User: The target is excisionase from Erwiniaceae: MINLECVPISMYCRATGESIEVINKRVRTGIWQEGRHVLRIYGVRERWIDLAAVDEWARKSRPSKDFEPNWAALDDH

The starting antibody Fv is: VH: EVQLQQSGPVLVKPGASVKISCKASGYTFTNYEMHWVRQSNGKSLEWIGRIDPEDGSTSYKHNFKDKASLTVDKSSSTAYMELHSLTSEDSAVYYCARQAWSYWGQGTTLTVSS VL: QAVVTQESALTTSPGETVTLTCRSSTGDAAILPYANWVQEKPDHLFTGLIAGAINRLPGVPARFSGSLIGDKAALTITGAQTEDEAIYFCALDIDDVDVFGGGTKLTVL

A model of the two together, with the target as the first chain:
Amino acid sequence: MINLECVPISMYCRATGESIEVINKRVRTGIWQEGRHVLRIYGVRERWIDLAAVDEWARKSRPSKDFEPNWAALDDH
Amino acid sequence: EVQLQQSGPVLVKPGASVKISCKASGYTFTNYEMHWVRQSNGKSLEWIGRIDPEDGSTSYKHNFKDKASLTVDKSSSTAYMELHSLTSEDSAVYYCARQAWSYWGQGTTLTVSS
Amino acid sequence: QAVVTQESALTTSPGETVTLTCRSSTGDAAILPYANWVQEKPDHLFTGLIAGAINRLPGVPARFSGSLIGDKAALTITGAQTEDEAIYFCALDIDDVDVFGGGTKLTVL
Repeated sequence: MINLECVPISMYCRATGESIEVINKRVRTGIWQEGRHVLRIYGVRERWIDLAAVDEWARKSRPSKDFEPNWAALDDH
Repeated sequence: EVQLQQSGPVLVKPGASVKISCKASGYTFTNYEMHWVRQSNGKSLEWIGRIDPEDGSTSYKHNFKDKASLTVDKSSSTAYMELHSLTSEDSAVYYCARQAWSYWGQGTTLTVSS
Repeated sequence: QAVVTQESALTTSPGETVTLTCRSSTGDAAILPYANWVQEKPDHLFTGLIAGAINRLPGVPARFSGSLIGDKAALTITGAQTEDEAIYFCALDIDDVDVFGGGTKLTVL
């Protein structure tokens, strides 16, 4: 069974229902990082999405009214 | 190391145009949008606009869209801002800054004086 | 047009923890995840610190952290150092327009 870890941004948008504009805003503001969540590949015009990086981001980014993240505890664990 | 090197200070008369450059090094120029910002009174920062160096597409703050023109030269990894119809109100320090505000140029002082 | 509000000045001492805050005039919490923090040191030296409200940029010391607290984005310096004396700007992306706060002057005595 093939396990795809990265997909074209067009496939990601179709699968998730998210618009390209939302993804662009995440990258522009630094919520997603070029070279980690969104990839530009030599010789390929379309950007790709690293699904593992996005999954990690989604699990860590849950809102909390009463907590500050402890970045020192999260950096290397 | 990422560097954004801006052109030197400019003194011009009202009504003139000026073109400020921002030469990027240490990263793939076309992978990141470039912002332009000005600082008029030493504390106040105003966003002017941004450009995607891959395709040249631009977005401007509404009050700057007739004042500023953003371009890039991919072959030299250089972003440009041309400012038009200058008045004394345009005297400020102008900065280029990479996407997510991660890296900034050293600033270009523009003085518009009669 | 939205205004981004920051403390005008704060004073701390070396080794202390200080928190700077940032909010929009509309109180819209939905824009806070887009917050960016930038440091200005003397002679117009600008450096990015935090992107996307919580992401420390490469090379930024671990004492700097970003968070969301209620209706505010926050920058916390845990164990402030004398070289942290600077002006700190918050930027928010509001309807595809970047809006800066007035900046917080941090004094470390």

Model: All structures and binding outcomes here are computed predictions, untested by experiment.

User: The first step is L:A51Q, numbering sequentially along each chain, with H: and L: for the heavy and light chains and no prefix for the target. What happens to binding?

Model: L:Ala51 is a framework residue with unknown contacts, since the starting design cannot be placed reliably on the target. Predicted binding improves, making this the reference, the best design so far. L:Gln51 rests against Gly30 and hydrogen-bonds to Gln33, so its longer, polar side chain probably supplies an anchor that alanine cannot.

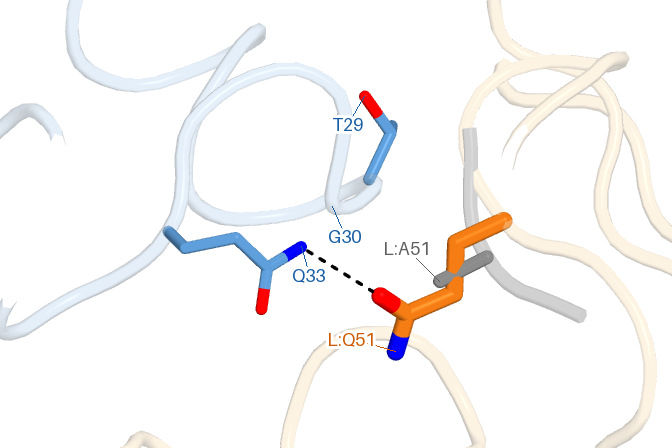
L:A51Q near Thr29, Gly30 and Gln33, with the old side chain gray, the new one orange and target residues blue. Throughout, dashed lines are the polar contacts of just the one model drawn; the text follows the consensus of the predictions, so the two can differ.

User: In CDR-L1, L:Asn36 hydrogen-bonds to the backbone of Thr29. Should L:N36V be avoided?

Model: Not necessarily; it is predicted to be about neutral, and the reference stays. Valine makes no lasting contact, and the pose shifts. Heavy-chain contacts with Val27, Arg28 and Glu34 are lost, while L:Asn55 engages Ile31 and Gln33 and L:Asp96 forms a salt bridge with Lys25. The gains and losses seem to cancel.

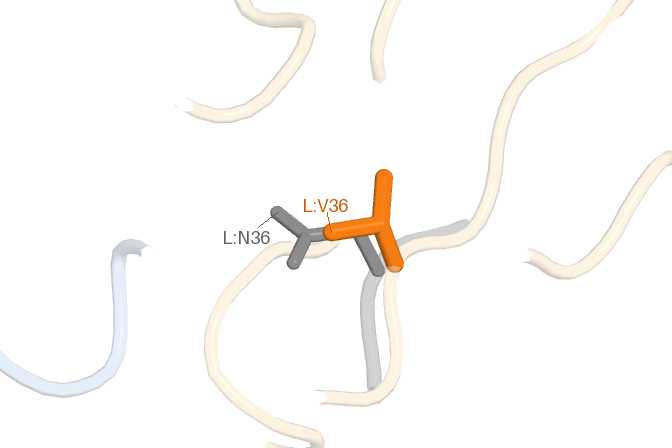
L:N36V, with the old binder laid onto the new pose and no target residue near enough to draw.

User: H:Ala100 in CDR-H3 lies against Thr29 and shares a backbone hydrogen bond with Arg28. Does H:A100G leave binding intact?

Model: No, it severely impairs predicted binding, and no dependable pose remains. Losing the methyl group may both remove packing and loosen the loop.

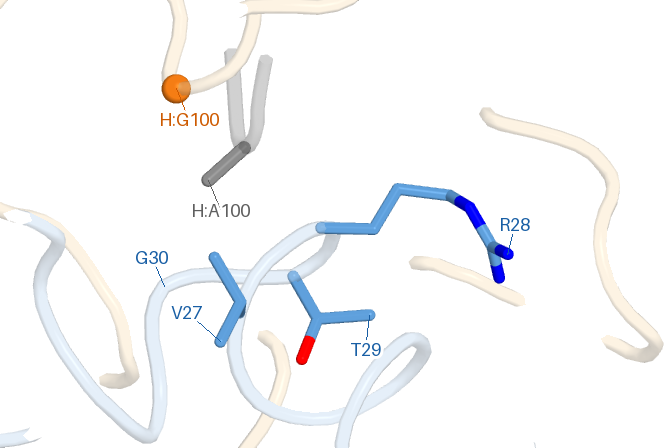
H:A100G beside Val27, Arg28, Thr29 and Gly30.

User: H:Tyr32 in CDR-H1 leans on Glu34, L:Gly52 in CDR-L2 bonds backbone to backbone with Thr29, and L:Asp96 in CDR-L3 grazes Arg28. What happens with H:Y32R + L:G52D + L:D96S?

Model: Modelled binding gets much weaker, with no credible placement. Aspartate may crowd the close backbone approach that glycine allows, but any of these mutations could be responsible.

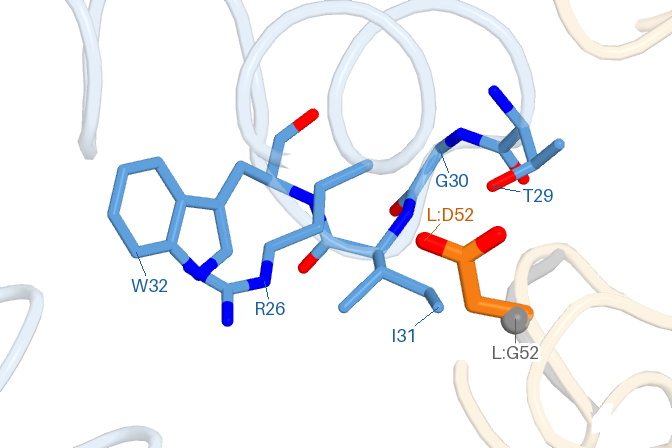
L:G52D, laid onto the earlier design's pose, near Thr29, Gly30 and Ile31.

User: Back at H:Ala100, which touches Arg28 and Thr29, should H:A100N be avoided?

Model: Yes, predicted binding drops sharply and the pose becomes uncertain. With both glycine and asparagine failing, this position seems to suit a small side chain that restrains the loop without crowding it.

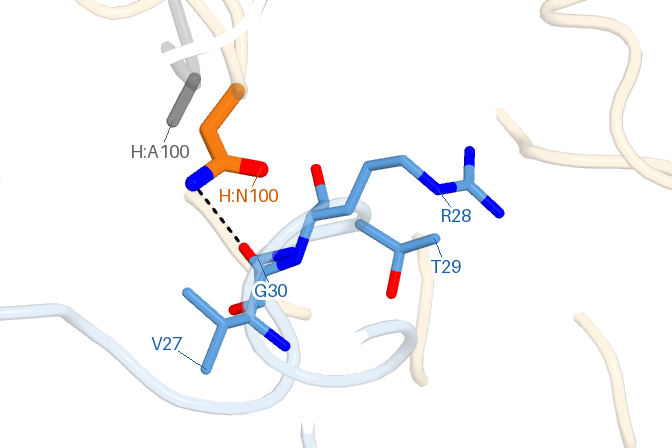
H:A100N beside Val27, Arg28, Thr29 and Gly30.

User: H:Glu33 in CDR-H1 lies against Arg28 and forms a salt bridge with it. H:Ser57 in CDR-H2 and H:Trp101 in CDR-H3 have no persistent contacts. Does H:E33Q + H:S57K + H:W101F leave binding intact?

Model: Yes, and it improves predicted binding, so all three join the reference. H:Gln33 still touches Arg28, without the salt bridge, and the other two remain out of steady contact. The pose shifts: L:Asp93 now pairs with Arg28, and L:Asn55 bonds to the Ile31 backbone and meets the target's Gln33. H:Asn31 leaves Glu34, H:Gln99 stops packing against Val27, and H:Ala100 loses its bond to Arg28. The new salt bridge may compensate for the old one, though no single mutation can take the credit.

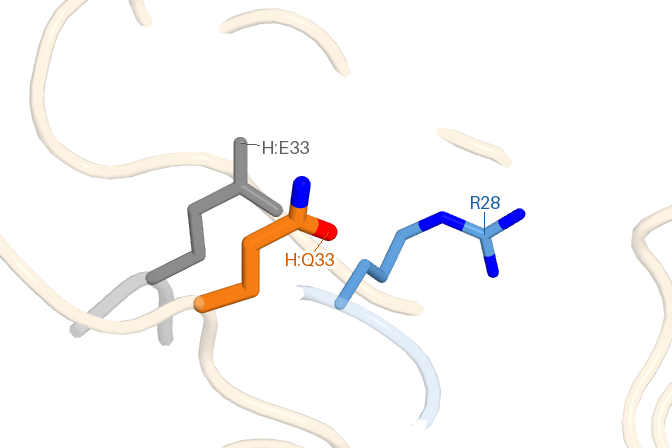
H:E33Q next to Arg28.

User: L:Gln51 contacts Gly30 and Gln33, and L:Gly52 skims Thr29, Gly30 and Ile31. L:Asp93 in CDR-L3 touches Thr29 and forms salt bridges with Lys25 and Arg28. What if we go with L:Q51K + L:G52L + L:D93E?

Model: Binding is expected to be far weaker, and the complex has no trustworthy arrangement. Leucine may not fit where glycine does, lysine brings positive charge toward a basic patch, and glutamate may overreach the salt bridges. These effects cannot be separated here.

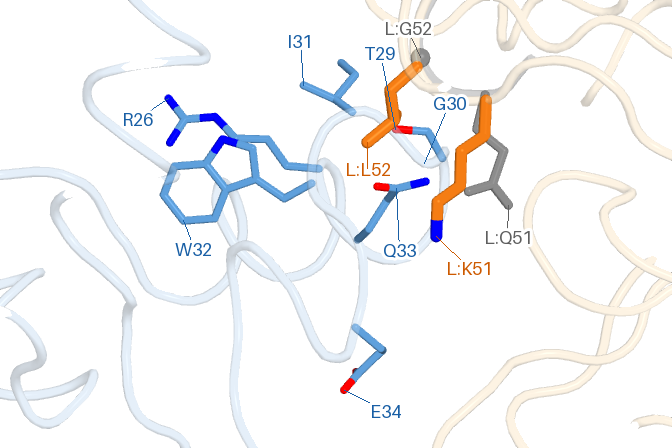
L:G52L and L:Q51K, laid onto the earlier design's pose, near Thr29, Gly30, Ile31 and Gln33.

User: L:Ala29 in CDR-L1 has no regular contact with the target. Should L:A29V be avoided?

Model: No, it boosts predicted binding and is carried forward. Valine has no regular contact either, so the contacts do not explain the gain.

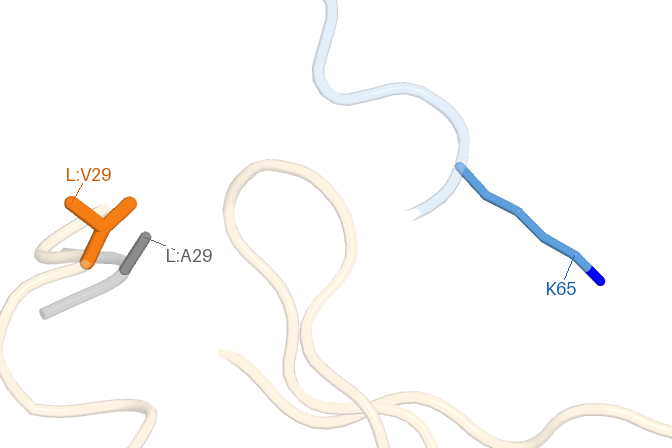
L:A29V with the target's Lys65.

User: H:Tyr32 rests on Glu34, L:Pro33 in CDR-L1 brushes Ile31, and L:Leu57 in CDR-L2 just reaches Gln33. Does H:Y32F + L:P33L + L:L57F leave binding intact?

Model: No, modelled binding suffers badly, leaving no reliable pose. The cause could be the missing tyrosine hydroxyl, the loss of proline's rigidity, the bulkier ring in CDR-L2, or a combination.

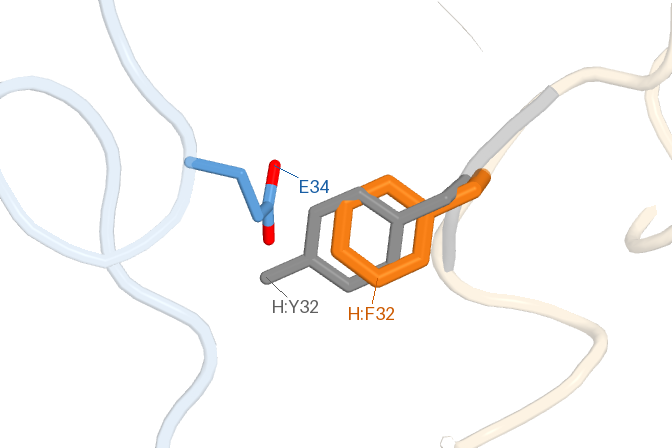
H:Y32F next to Glu34.

User: What happens if we change only that tyrosine against Glu34, with H:Y32H?

Model: Predicted binding gets weaker, so tyrosine stays. Histidine still touches Glu34, but L:Asp93 loses its salt bridge with Lys25. The smaller, more polar ring may support the interface less well, though the link to that salt bridge is unclear.

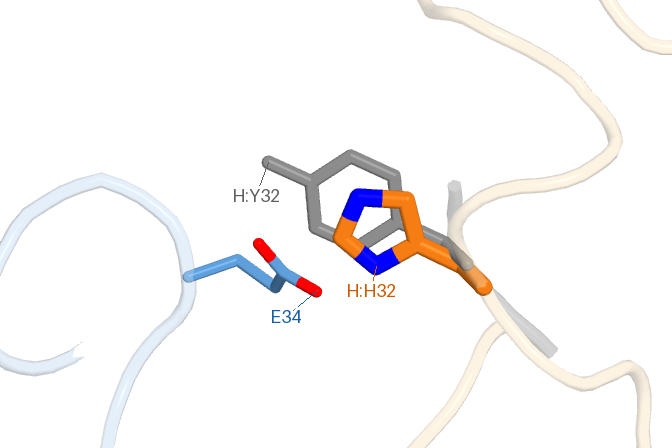
H:Y32H next to Glu34.

User: H:Gln99 in CDR-H3 hydrogen-bonds to the Val27 backbone and lies against Arg28. Should H:Q99F be avoided?

Model: Yes, computed binding drops steeply, and the antibody cannot be placed with confidence. Phenylalanine's side chain cannot make that hydrogen bond and may be too bulky for the space.

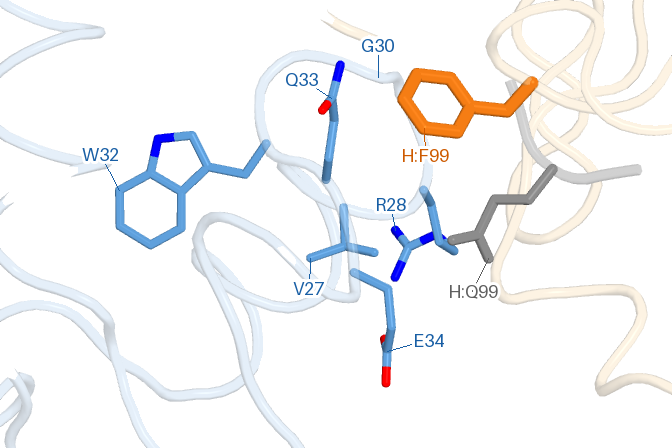
H:Q99F near Val27, Arg28, Gly30 and Trp32.

User: L:Asn55 in CDR-L2 bonds to the backbones of Gly30 and Ile31 and touches Gln33. Does L:N55S leave binding intact?

Model: No, it greatly impairs predicted binding, and no convincing pose emerges. Serine is polar too, but probably too short to reproduce the amide's hydrogen bonds.

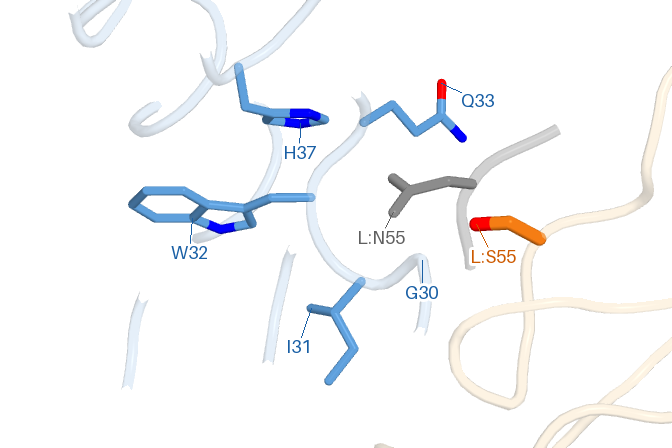
L:N55S near Gly30, Ile31 and Gln33.

User: Its neighbor L:Ile54 sits against Trp57 and Lys60. What happens with L:I54F?

Model: Predicted binding improves, giving a new reference. L:Phe54 keeps both partners, and its ring plausibly suits the flat indole of Trp57 and the hydrocarbon stretch of Lys60. L:Leu32 now meets Ser61, while L:Tyr34 gains packing with Trp57 and a hydrogen bond to Ser61. This broader hold on the helix apparently outweighs L:Gln51 losing its contacts with Gly30 and Gln33, and L:Asn55 its bond to Gly30.

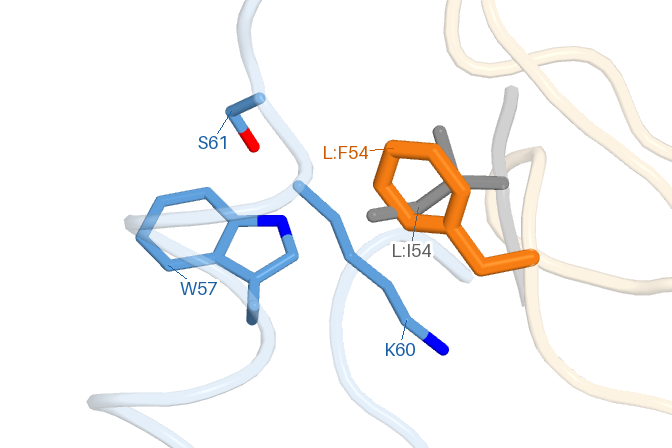
L:I54F beside Trp57, Lys60 and Ser61.

User: L:Leu57 only grazes Gln33. Should L:L57I be avoided?

Model: No, it boosts modelled binding and enters the reference. Isoleucine also makes only glancing contact, but L:Gln51 regains its hydrogen bond to Gln33 and the L:Arg56 backbone adds another, while L:Asn55 loses one to Arg36. The benefit is probably indirect, with branching nearer the backbone adjusting the loop.

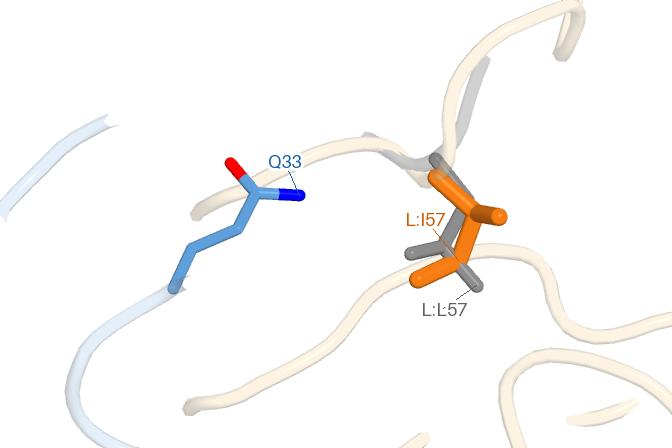
L:L57I next to Gln33.

User: L:Tyr34 in CDR-L1 nestles against Ile31, Trp57 and Ser61, and hydrogen-bonds to Ser61. Does L:Y34M leave binding intact?

Model: No, predicted binding is far weaker, and the reference stands. In a shifted pose, methionine touches Thr29 and Ile31, L:Leu32 leaves Ser61, and L:Phe54 leaves Trp57. New contacts from L:Asn55 to Arg36 and L:Ile69 to Phe67 do not compensate. Tyrosine's ring and hydroxyl likely hold the light chain against the helix.

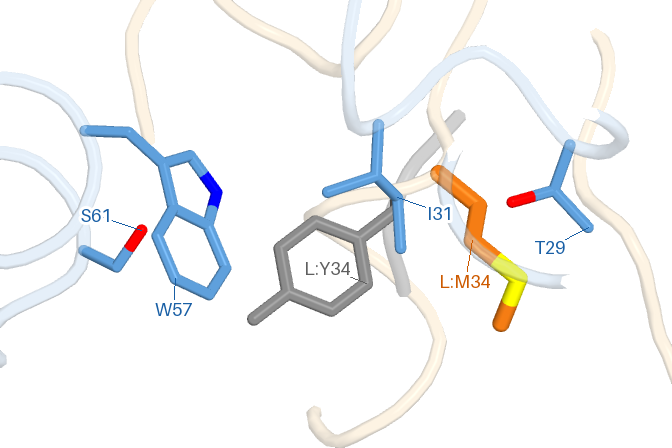
L:Y34M among Thr29, Ile31, Trp57 and Ser61.

User: Which design is best overall?

Model: The one carrying H:E33Q + H:S57K + H:W101F + L:A29V + L:A51Q + L:I54F + L:L57I. It is predicted to bind far better than the start, with a confidently modelled interface.

Its sequence is: VH: EVQLQQSGPVLVKPGASVKISCKASGYTFTNYQMHWVRQSNGKSLEWIGRIDPEDGKTSYKHNFKDKASLTVDKSSSTAYMELHSLTSEDSAVYYCARQAFSYWGQGTTLTVSS VL: QAVVTQESALTTSPGETVTLTCRSSTGDVAILPYANWVQEKPDHLFTGLIQGAFNRIPGVPARFSGSLIGDKAALTITGAQTEDEAIYFCALDIDDVDVFGGGTKLTVL

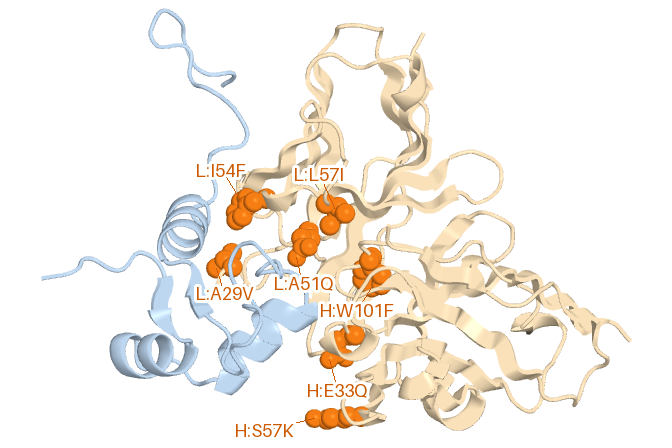
The final complex, with the target pale blue, the binder pale orange and side chains that differ from the start as orange spheres.

User: What does this target want from a binder?

Model: The predictions favor aromatic side chains against the helix bearing Trp57 and Lys60, namely L:Phe54 and L:Tyr34, which also bonds to Ser61. From Val27 to Gln33 they favor amides that hydrogen-bond to the target's backbone: H:Gln99 and L:Gln51, which also engages Gln33. L:Asn55 is preferred over serine, although its contacts vary, whereas L:Asn36 appears replaceable.

Lys25 and Arg28 pair with an aspartate in CDR-L3, L:Asp96 in the final design, and Glu34 is best served by H:Tyr32 among the residues tried. Small residues seem to suit H:Ala100 and L:Gly52, though the glycine's replacements appear only alongside other mutations.

The predictions argue against glycine or asparagine in place of H:Ala100, phenylalanine for H:Gln99, histidine for H:Tyr32 and methionine for L:Tyr34. They also reward conservative changes with little direct contact, as L:Val29 and L:Ile57 show.